Student: The target is odorant binding protein 20 from Galerucini.

Target sequence: MFRELLIFVIFSTVSSNPLMEITDPKVKNLTETLHKVCVSKIGVQEASIEQGKKGIFDRDPKLMEYWTCVWTTSGLMDQKGNIDFELLHSLAPSKVADATTKLVGACHNKVAGEKVLTSLVLKMTQCIATTNSELFIIF

Starting nanobody sequence: EVQLVESGGGLVQPGRSLTLSCAASGSSSRFNVDGWYRQAPGKQRELVAAIILDVTVYADSVKGRFTISRDNAKNSIYLQMNSLRPEDTALYYCARRVSSWTNEYYWGQGTQVTVSS

Predicted structure:
């Protein structure tokens, strides 16, 4: 009984307004364009991307190449792994822009020593997903 | 390697318009991420507008008033600023993020826009 009520509350929270990150039509268009460009460039399977949004990262080695492509092609990350936090803050929905910038900054600091860009992105993505999965889904 | 030179700033009255221009050196590509940023005295630099894969993005404070564009043939980036307000007073910077294997970030030196009666 209480376990089912907890599942319902969690399910309701997960189902609440998942479109927060794409309420701006231009940001939605950008996300869709980045998806098309990076799928074409990397050759990642759509199913692998959907599993990645659920926190499943280890089934397709192309998934982290795909996320790296998204980060670099958007201009959010350079080849040294530096992040444009002004651009990040502006792309995030206003309700979560401060929280997103802080989370990404904290996770980026933890992985700043990584020499391989895809390893940096993987570890940063894992940090974001385990810390706040709602903000991870935005990407 | 890329140099960016802004121009078109000045002193204008509220409600008037200005066009900022940014001349870039080096190669031009639709994959470059080009933008305008601004910094008012005593404030942090903020994004004004950007072009990413031909998609335009604007700060909420300038939506509907400012328009970013670029001309890849001239290697130039523009900011049309309409209905200017005193709070738009700032040093405006052009920025280019080269989306290539180097993926480097470049900044101009800035052009001053002052909006006052």
């Amino acid at each position: 009984m209480f376990r089912e009520l907890l599942i319902f509350v969690i399910f309701s929270t997960v189902s609440s307004n998942p479109l927060m990150e794409i309420t701006d039509p231009k940001v939605k268009n950008l996300t869709e364009t980045l998806h098309k460009v990076c799928v074409s460039k990397i050759g990642v399977q759509e199913a692998s991307i959907e599993q990645g949004k659920k926190g499943i990262f280890d089934r397709d080695p192309k998934l982290m190449e795909y996320w790296t492509c998204v980060w670099t092609t958007s201009g959010l990350m350079d080849q040294k792994g530096n992040i444009d936090f002004e651009l990040l803050h502006s792309l995030a929905p206003s309700k979560v822009a401060d929280a997103t910038t802080k989370l990404v900054g904290a996770c980026h600091n933890k992985v700043a020593g990584e020499k391989v860009l895809t390893s940096l992105v993987l570890k940063m993505t894992q940090c974001i997903a385990t810390t706040n999965s709602e903000l991870f889904i935005i990407f | 390697e890329v140099q960016l030179v802004e121009s078109g700033g000045g002193l204008v009255q509220p409600g008037r318009s200005l066009t900022l221009s940014c001349a870039a050196s080096g190669s031009s590509s639709r994959f470059n991420v080009d933008g305008w940023y601004r910094q008012a005295p005593g404030k942090q630099r903020e994004l004004v507008a950007a072009i990413i894969l031909d998609v335009t993005v604007y700060a909420d404070s300038v939506k509907g008033r400012f328009t970013i564009s670029r001309d890849n043939a001239k290697n130039s980036i523009y900011l049309q600023m309409n209905s200017l307000r005193p709070e738009d007073t700032a040093l405006y910077y052009c920025a280019r993020r080269v989306s290539s294997w180097t993926n480097e970030y470049y900044w101009g030196q800035g052009t001053q826009v002052t909006v006052s009666s």

All structures and binding outcomes here are computed, not measured.

What happens with glutamine in place of Ile52, in the binder's CDR2?

Tutor: Ile52 nestles against the target's Leu30, Ser74, Leu87 and Leu91. The variant is a far poorer predicted binder, so the starting design remains the incumbent, our best so far. No reliable pose emerges, but a polar amide probably suits this leucine-rich patch badly, giving up water with few hydrogen bonds in return.

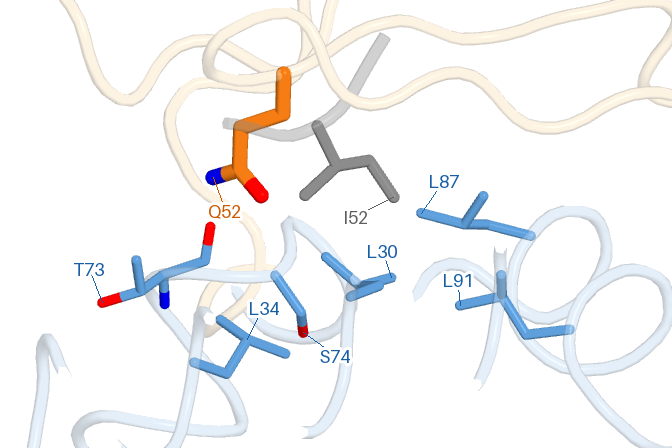
Glutamine (orange) in place of Ile52 (gray), overlaid on the incumbent's pose, with target residues including Leu30, Ser74, Leu87 and Leu91 in blue. Dashes in these pictures mark polar contacts in a single prediction; the description keeps to bonds found in a majority of the models.

Student: What about lysine in place of Ile52, with histidine in place of Leu53?

Tutor: Leu53 extends Ile52's hydrophobic patch, lying against the target's Thr33, Leu34 and Thr73. The pair makes a much poorer predicted binder, with no trustworthy placement. Burying a charge among leucines is a plausible cause, though the histidine's share cannot be separated.

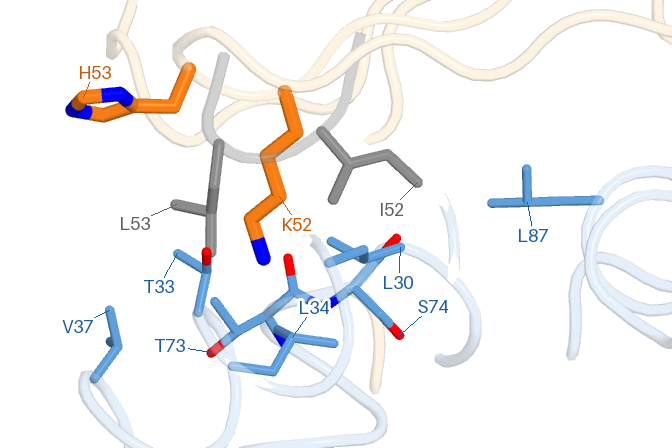
Lysine in place of Ile52 and histidine in place of Leu53, overlaid on the incumbent's pose near target Leu30, Thr33, Leu34 and Leu87.

Student: And in CDR3, glycine in place of Arg97 and alanine in place of Ser100?

Tutor: Arg97 forms a salt bridge with the target's Asp84, while Ser100 only grazes its Gln79. This is a far poorer predicted binder, and its pose is uncertain. Glycine cannot keep the bridge and may also loosen the loop, although the alanine could contribute.

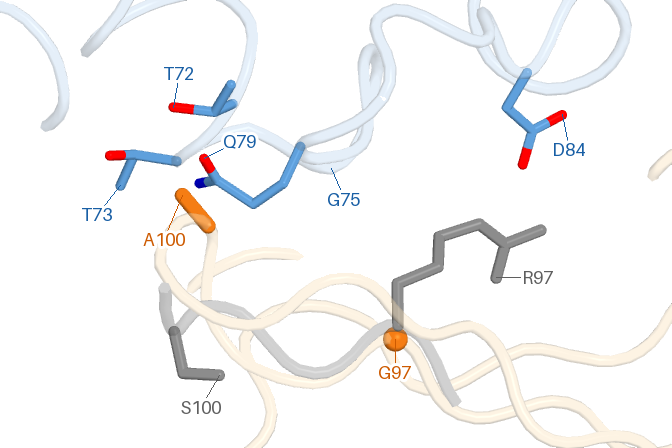
Glycine in place of Arg97 and alanine in place of Ser100, with target Gly75, Gln79 and Asp84.

Student: How about proline in place of Val33 and phenylalanine in place of Ile52?

Tutor: Val33, in CDR1, rests on the target's Gly75, and Ile52 sits among the target leucines. The result is a much poorer predicted binder that finds no convincing pose. The ring may be too bulky despite being hydrophobic, or proline may distort CDR1.

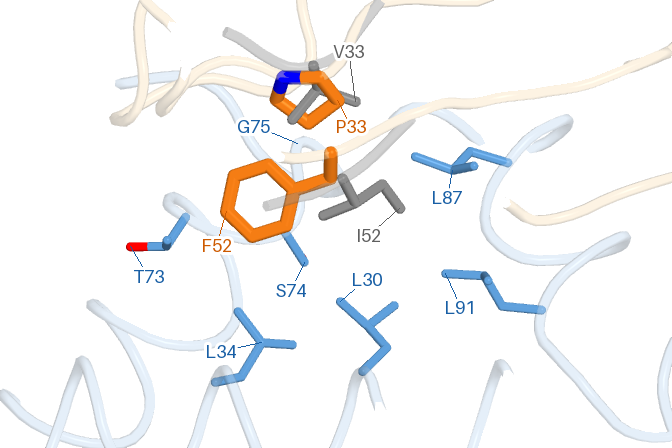
Proline in place of Val33 and phenylalanine in place of Ile52, overlaid on the incumbent's pose near target Leu30, Gly75 and Leu87.

Student: Suppose we have tyrosine in place of Leu53 and arginine in place of Asn103?

Tutor: Leu53 contacts the target's Thr33, Leu34 and Thr73; Asn103, in CDR3, brushes its Asp78 and Gln79. We get a far poorer predicted binder. With no dependable pose, crowding by tyrosine is only a guess, and the long arginine could also interfere.

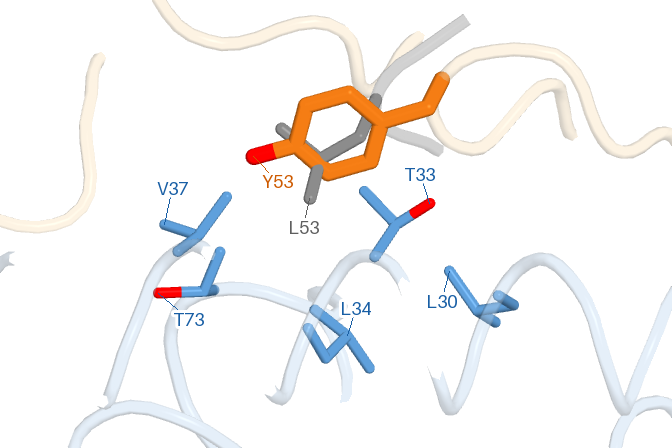
Tyrosine in place of Leu53, with target Thr33, Leu34 and Thr73.

Student: What comes of tyrosine in place of Thr56 and leucine in place of Ser100?

Tutor: Thr56, in CDR2, hydrogen-bonds to the target's Lys26, and Ser100 skims its Gln79. Together these give a much poorer predicted binder, whose position on the target is unresolved. Both mutations enlarge a small polar residue, and either might disturb how its loop fits.

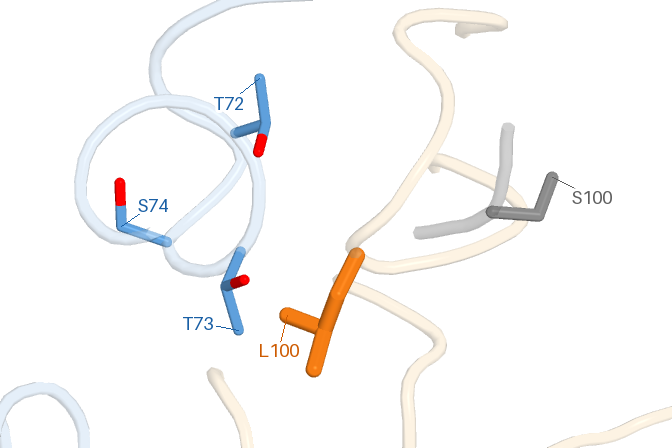
Leucine in place of Ser100, overlaid on the incumbent's pose beside target Thr72, Thr73 and Ser74.

Student: And valine in place of Arg97, alone?

Tutor: That removes the arginine paired with the target's Asp84. It is a poorer predicted binder, so the starting design stays. No pose is reliable, but valine, like glycine, cannot form a salt bridge, which suggests that the positive charge matters here.

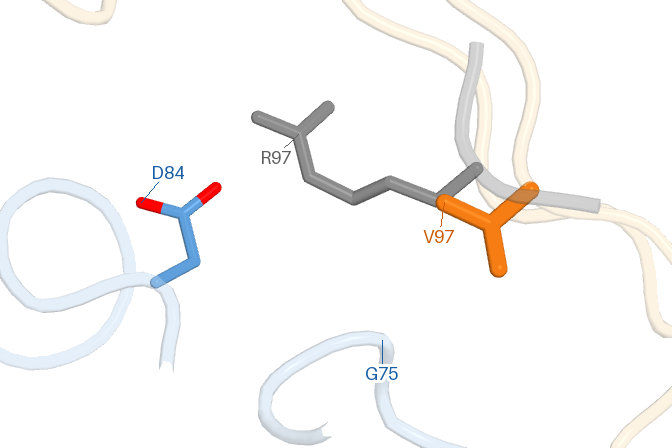
Valine in place of Arg97, with target Gly75 and Asp84.

Student: What about lysine in place of Arg97 and methionine in place of Tyr105?

Tutor: Both old CDR3 residues meet the target's Asp84, Arg97 by its salt bridge and Tyr105 by packing; Tyr105 also hydrogen-bonds to the backbone of target Gly75. This variant is a better predicted binder and becomes the incumbent. Lys97 keeps the bridge and takes over hydrogen bonding to that backbone, while Met105 makes no lasting contact. Lysine's flexible, charged tip seems able to serve both partners, though neither mutation is tested alone.

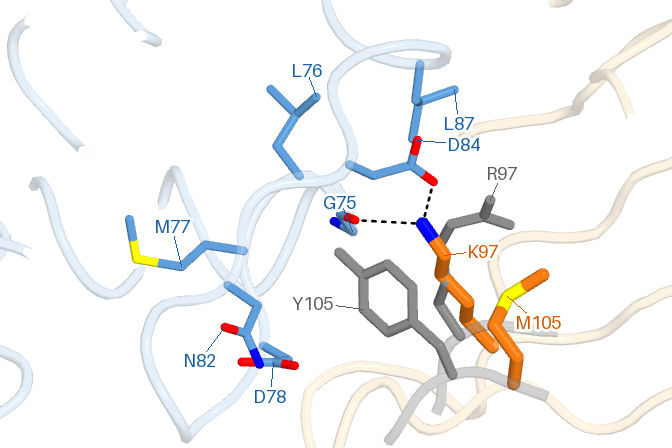
Lysine in place of Arg97 and methionine in place of Tyr105, with target Gly75, Met77 and Asp84.

Student: How does glutamate in place of Trp101 fare?

Tutor: Trp101, in CDR3, hardly reaches the target's Gln79. Glutamate yields a better predicted binder and is carried forward. Glu101 makes a backbone hydrogen bond with that glutamine. No salt bridge appears, so the benefit may come from how the loop settles once a bulky, little-used ring gives way to a water-friendly side chain.

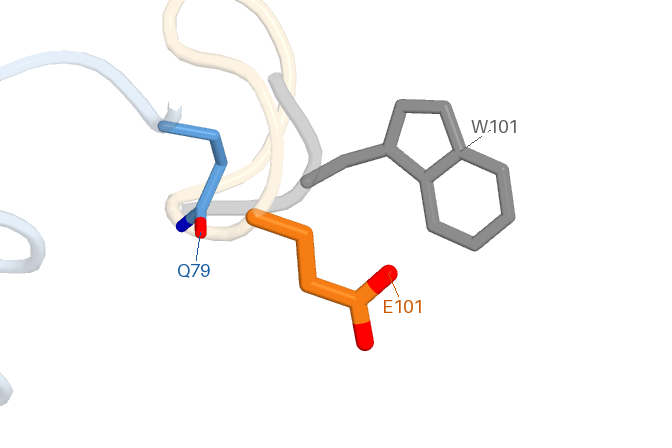
Glutamate in place of Trp101, with target Gln79.

Student: And next door, glycine in place of Ser100?

Tutor: Ser100 now has only glancing contact with the target's Thr72 and Gln79. The variant is about as good a predicted binder, and the incumbent keeps serine. Gly100 has no persistent partner, suggesting that the serine side chain adds little.

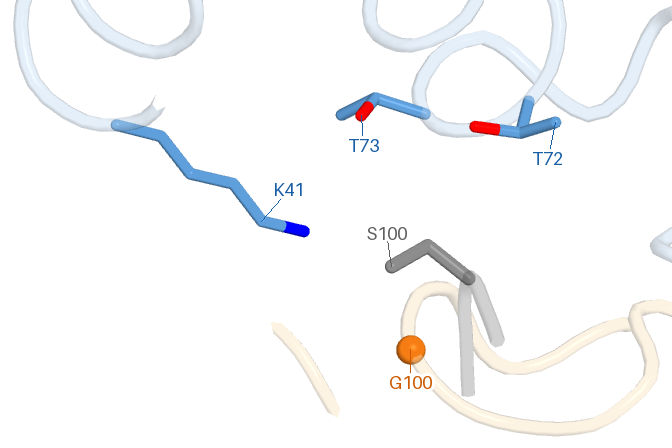
Glycine in place of Ser100, with target Lys41, Thr72 and Thr73.

Student: Back in CDR2, what about serine in place of Val55?

Tutor: Val55 leans on the target's Asn29 and Leu30. Serine gives a comparable predicted binder and is not adopted. It still touches target Leu30 and hydrogen-bonds to its backbone. Elsewhere, binder Thr56 regains a hydrogen bond to target Lys26, while binder Phe31 loses contact with target Val37. These gains and losses may roughly cancel.

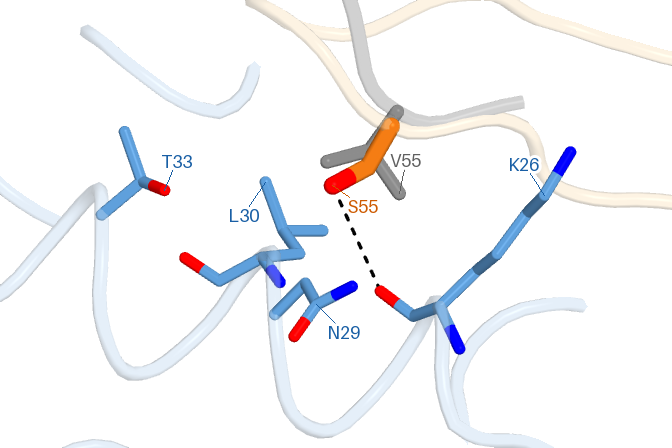
Serine in place of Val55, with target Lys26, Asn29 and Leu30.

Student: What does isoleucine in place of Val57 do?

Tutor: Val57, also in CDR2, lies against the target's Lys26, Ser90 and Leu91. This is neither a clearly better nor a poorer predicted binder, so valine stays. Isoleucine retains the Ser90 and Leu91 contacts but loses Lys26; its extra carbon apparently buys nothing.

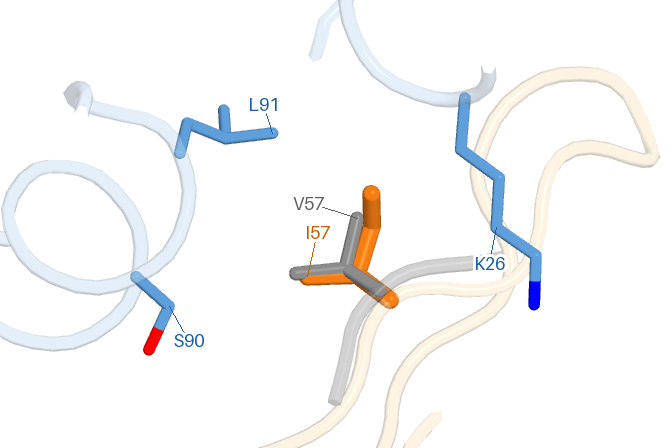
Isoleucine in place of Val57, with target Lys26, Ser90 and Leu91.

Student: And isoleucine in place of both Leu53 and Val55?

Tutor: Leu53 meets the target's Thr33, Leu34 and Thr73, and Val55 its Asn29 and Leu30. The combination is a poorer predicted binder and is set aside. On the target, Ile53 trades Thr73 for Leu30, and Ile55 trades Asn29 for Lys26. Those swaps do not readily explain the decline, though branching nearer the backbone at position 53 might strain the fit.

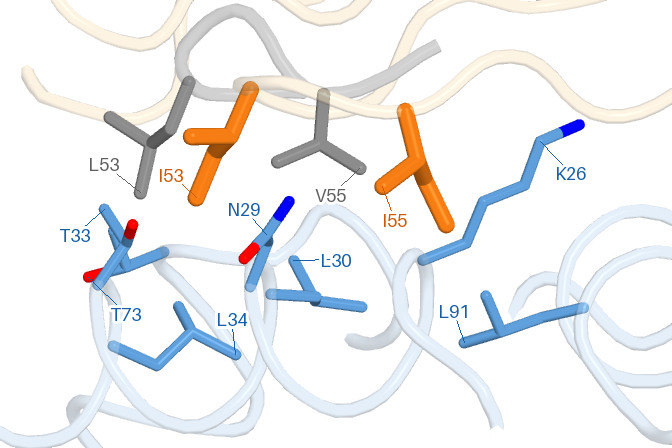
Isoleucine in place of both Leu53 and Val55, with target Lys26, Leu30, Thr33, Leu34 and Thr73.

Student: What about glutamine in place of Val33 with tyrosine in place of Ile52?

Tutor: In the incumbent, Val33 lightly brushes the target's Thr73, Ser74 and Gly75, while Ile52 presses against its Leu30, Ser74, Leu87 and Leu91. A far poorer predicted binder results, with no credible pose. Each variant replacing Ile52 has fared similarly, which suggests a need for a compact hydrophobic residue, although only glutamine at 52 is tested alone.

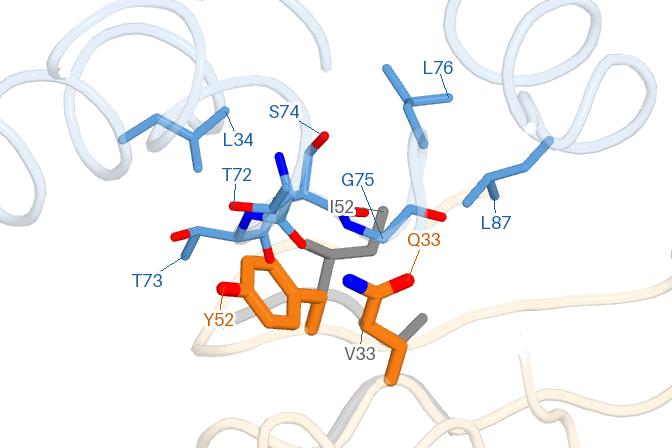
Glutamine in place of Val33 and tyrosine in place of Ile52, overlaid on the incumbent's pose near target Thr73, Ser74, Gly75 and Leu87.

Student: How about proline in place of Thr56 and valine in place of Ser99?

Tutor: Thr56 only just reaches the target's Lys26, and Ser99, in CDR3, has no stable contact. The pair makes a better predicted binder, and both mutations join the incumbent. Pro56 stays marginal, while Val99 settles against target Thr73 and Gly75. The binder's Lys63 also gains a hydrogen bond to target Ser94, as its Asn103 loses one to the backbone of target Thr72. Valine's new packing is a plausible reason, but proline could also help by stiffening CDR2.

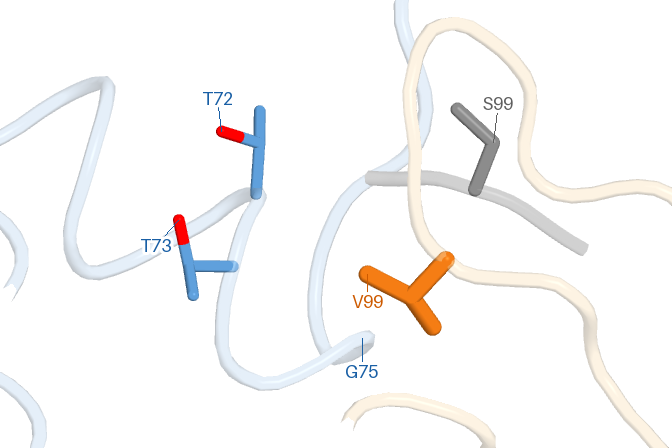
Valine in place of Ser99, with target Thr72, Thr73 and Gly75.

Student: What happens with lysine in place of Val57 and serine in place of Asn103?

Tutor: Val57 sits against the target's Ser90 and Leu91; Asn103 touches its Asp78 and hydrogen-bonds to its Met77 backbone. This is a much poorer predicted binder, so the incumbent stands. Lys57 keeps only Leu91, and Ser103 only Asp78. Binder Lys63 loses its bond to target Ser94, although binder Ile52 picks up target Leu91. A charge beside leucine and the lost hydrogen bonds could each be costly.

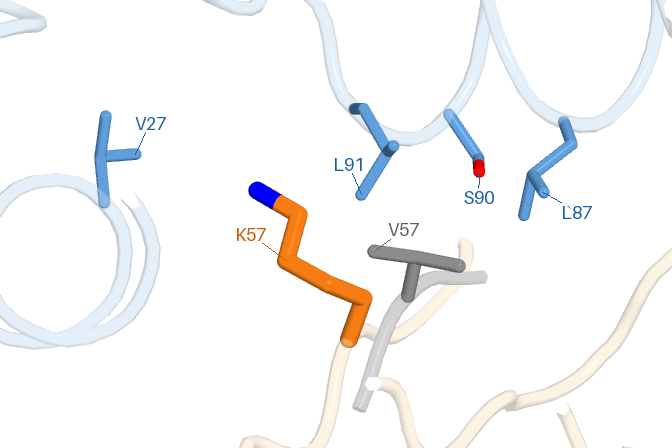
Lysine in place of Val57, with target Leu87, Ser90 and Leu91.

Student: And threonine in place of Val33 with leucine in place of Val57?

Tutor: Val33 now rests on the target's Leu87, and Val57 on its Ser90 and Leu91. The variant is a roughly equal predicted binder, and neither mutation is kept. Thr33 merely grazes target Ser74, and Leu57 shifts to target Leu30. In the binder's framework, Tyr37 touches target Glu86 and Arg45 forms a salt bridge with it, while Leu47 leaves it for target Ser90. Binder Phe31 loses target Thr73. The interface seems to rearrange without net benefit.

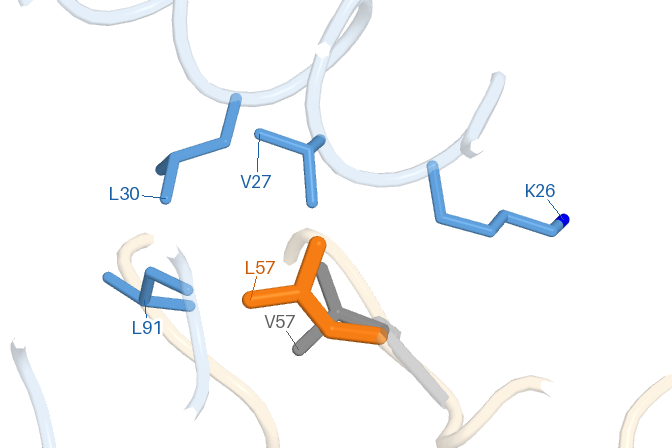
Leucine in place of Val57, with the incumbent overlaid on the variant's pose near target Lys26, Leu30 and Leu91.

Student: Which design comes out best overall?

Tutor: It has proline in place of Thr56, lysine in place of Arg97, valine in place of Ser99, glutamate in place of Trp101 and methionine in place of Tyr105. It is a far better predicted binder than the start, with a confidently modelled interface.

Final sequence: EVQLVESGGGLVQPGRSLTLSCAASGSSSRFNVDGWYRQAPGKQRELVAAIILDVPVYADSVKGRFTISRDNAKNSIYLQMNSLRPEDTALYYCARKVVSETNEMYWGQGTQVTVSS

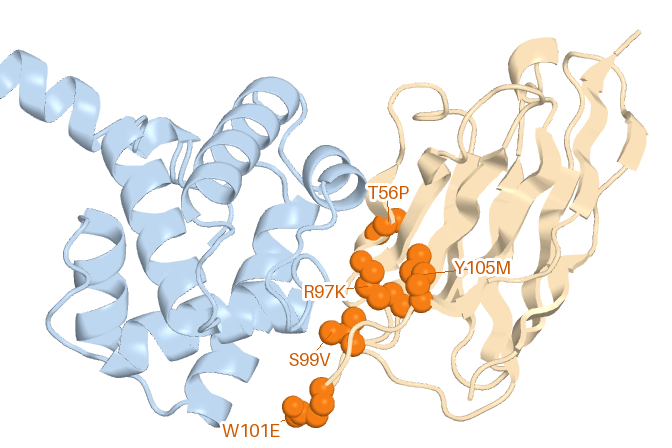
The final complex, with the target pale blue, the binder pale orange and the side chains that differ from the start as orange spheres.

Student: So what does this target want from a binder?

Tutor: The predictions favor aliphatic CDR2 side chains against the target's helices: Ile52 on Leu30, Ser74 and Leu87, Leu53 on Leu30, Thr33 and Leu34, and valine or a similar residue at 57 near Ser90 and Leu91. Binder Phe31, Val33 and Leu47 add packing around them.

In CDR3, they favor a positive charge at 97 for target Asp84, with lysine also reaching the target's Gly75 backbone, and glutamate over tryptophan at 101. Val99's packing and Asn103's hydrogen bond look useful, though neither is tested alone. Serine at 55 and glycine at 100 are tolerated.

They disfavor glutamine at 52 and losing the charge at 97. Less certainly, because the mutations come in pairs, they also argue against lysine at 52 or 57 and aromatic rings at 52 or 53.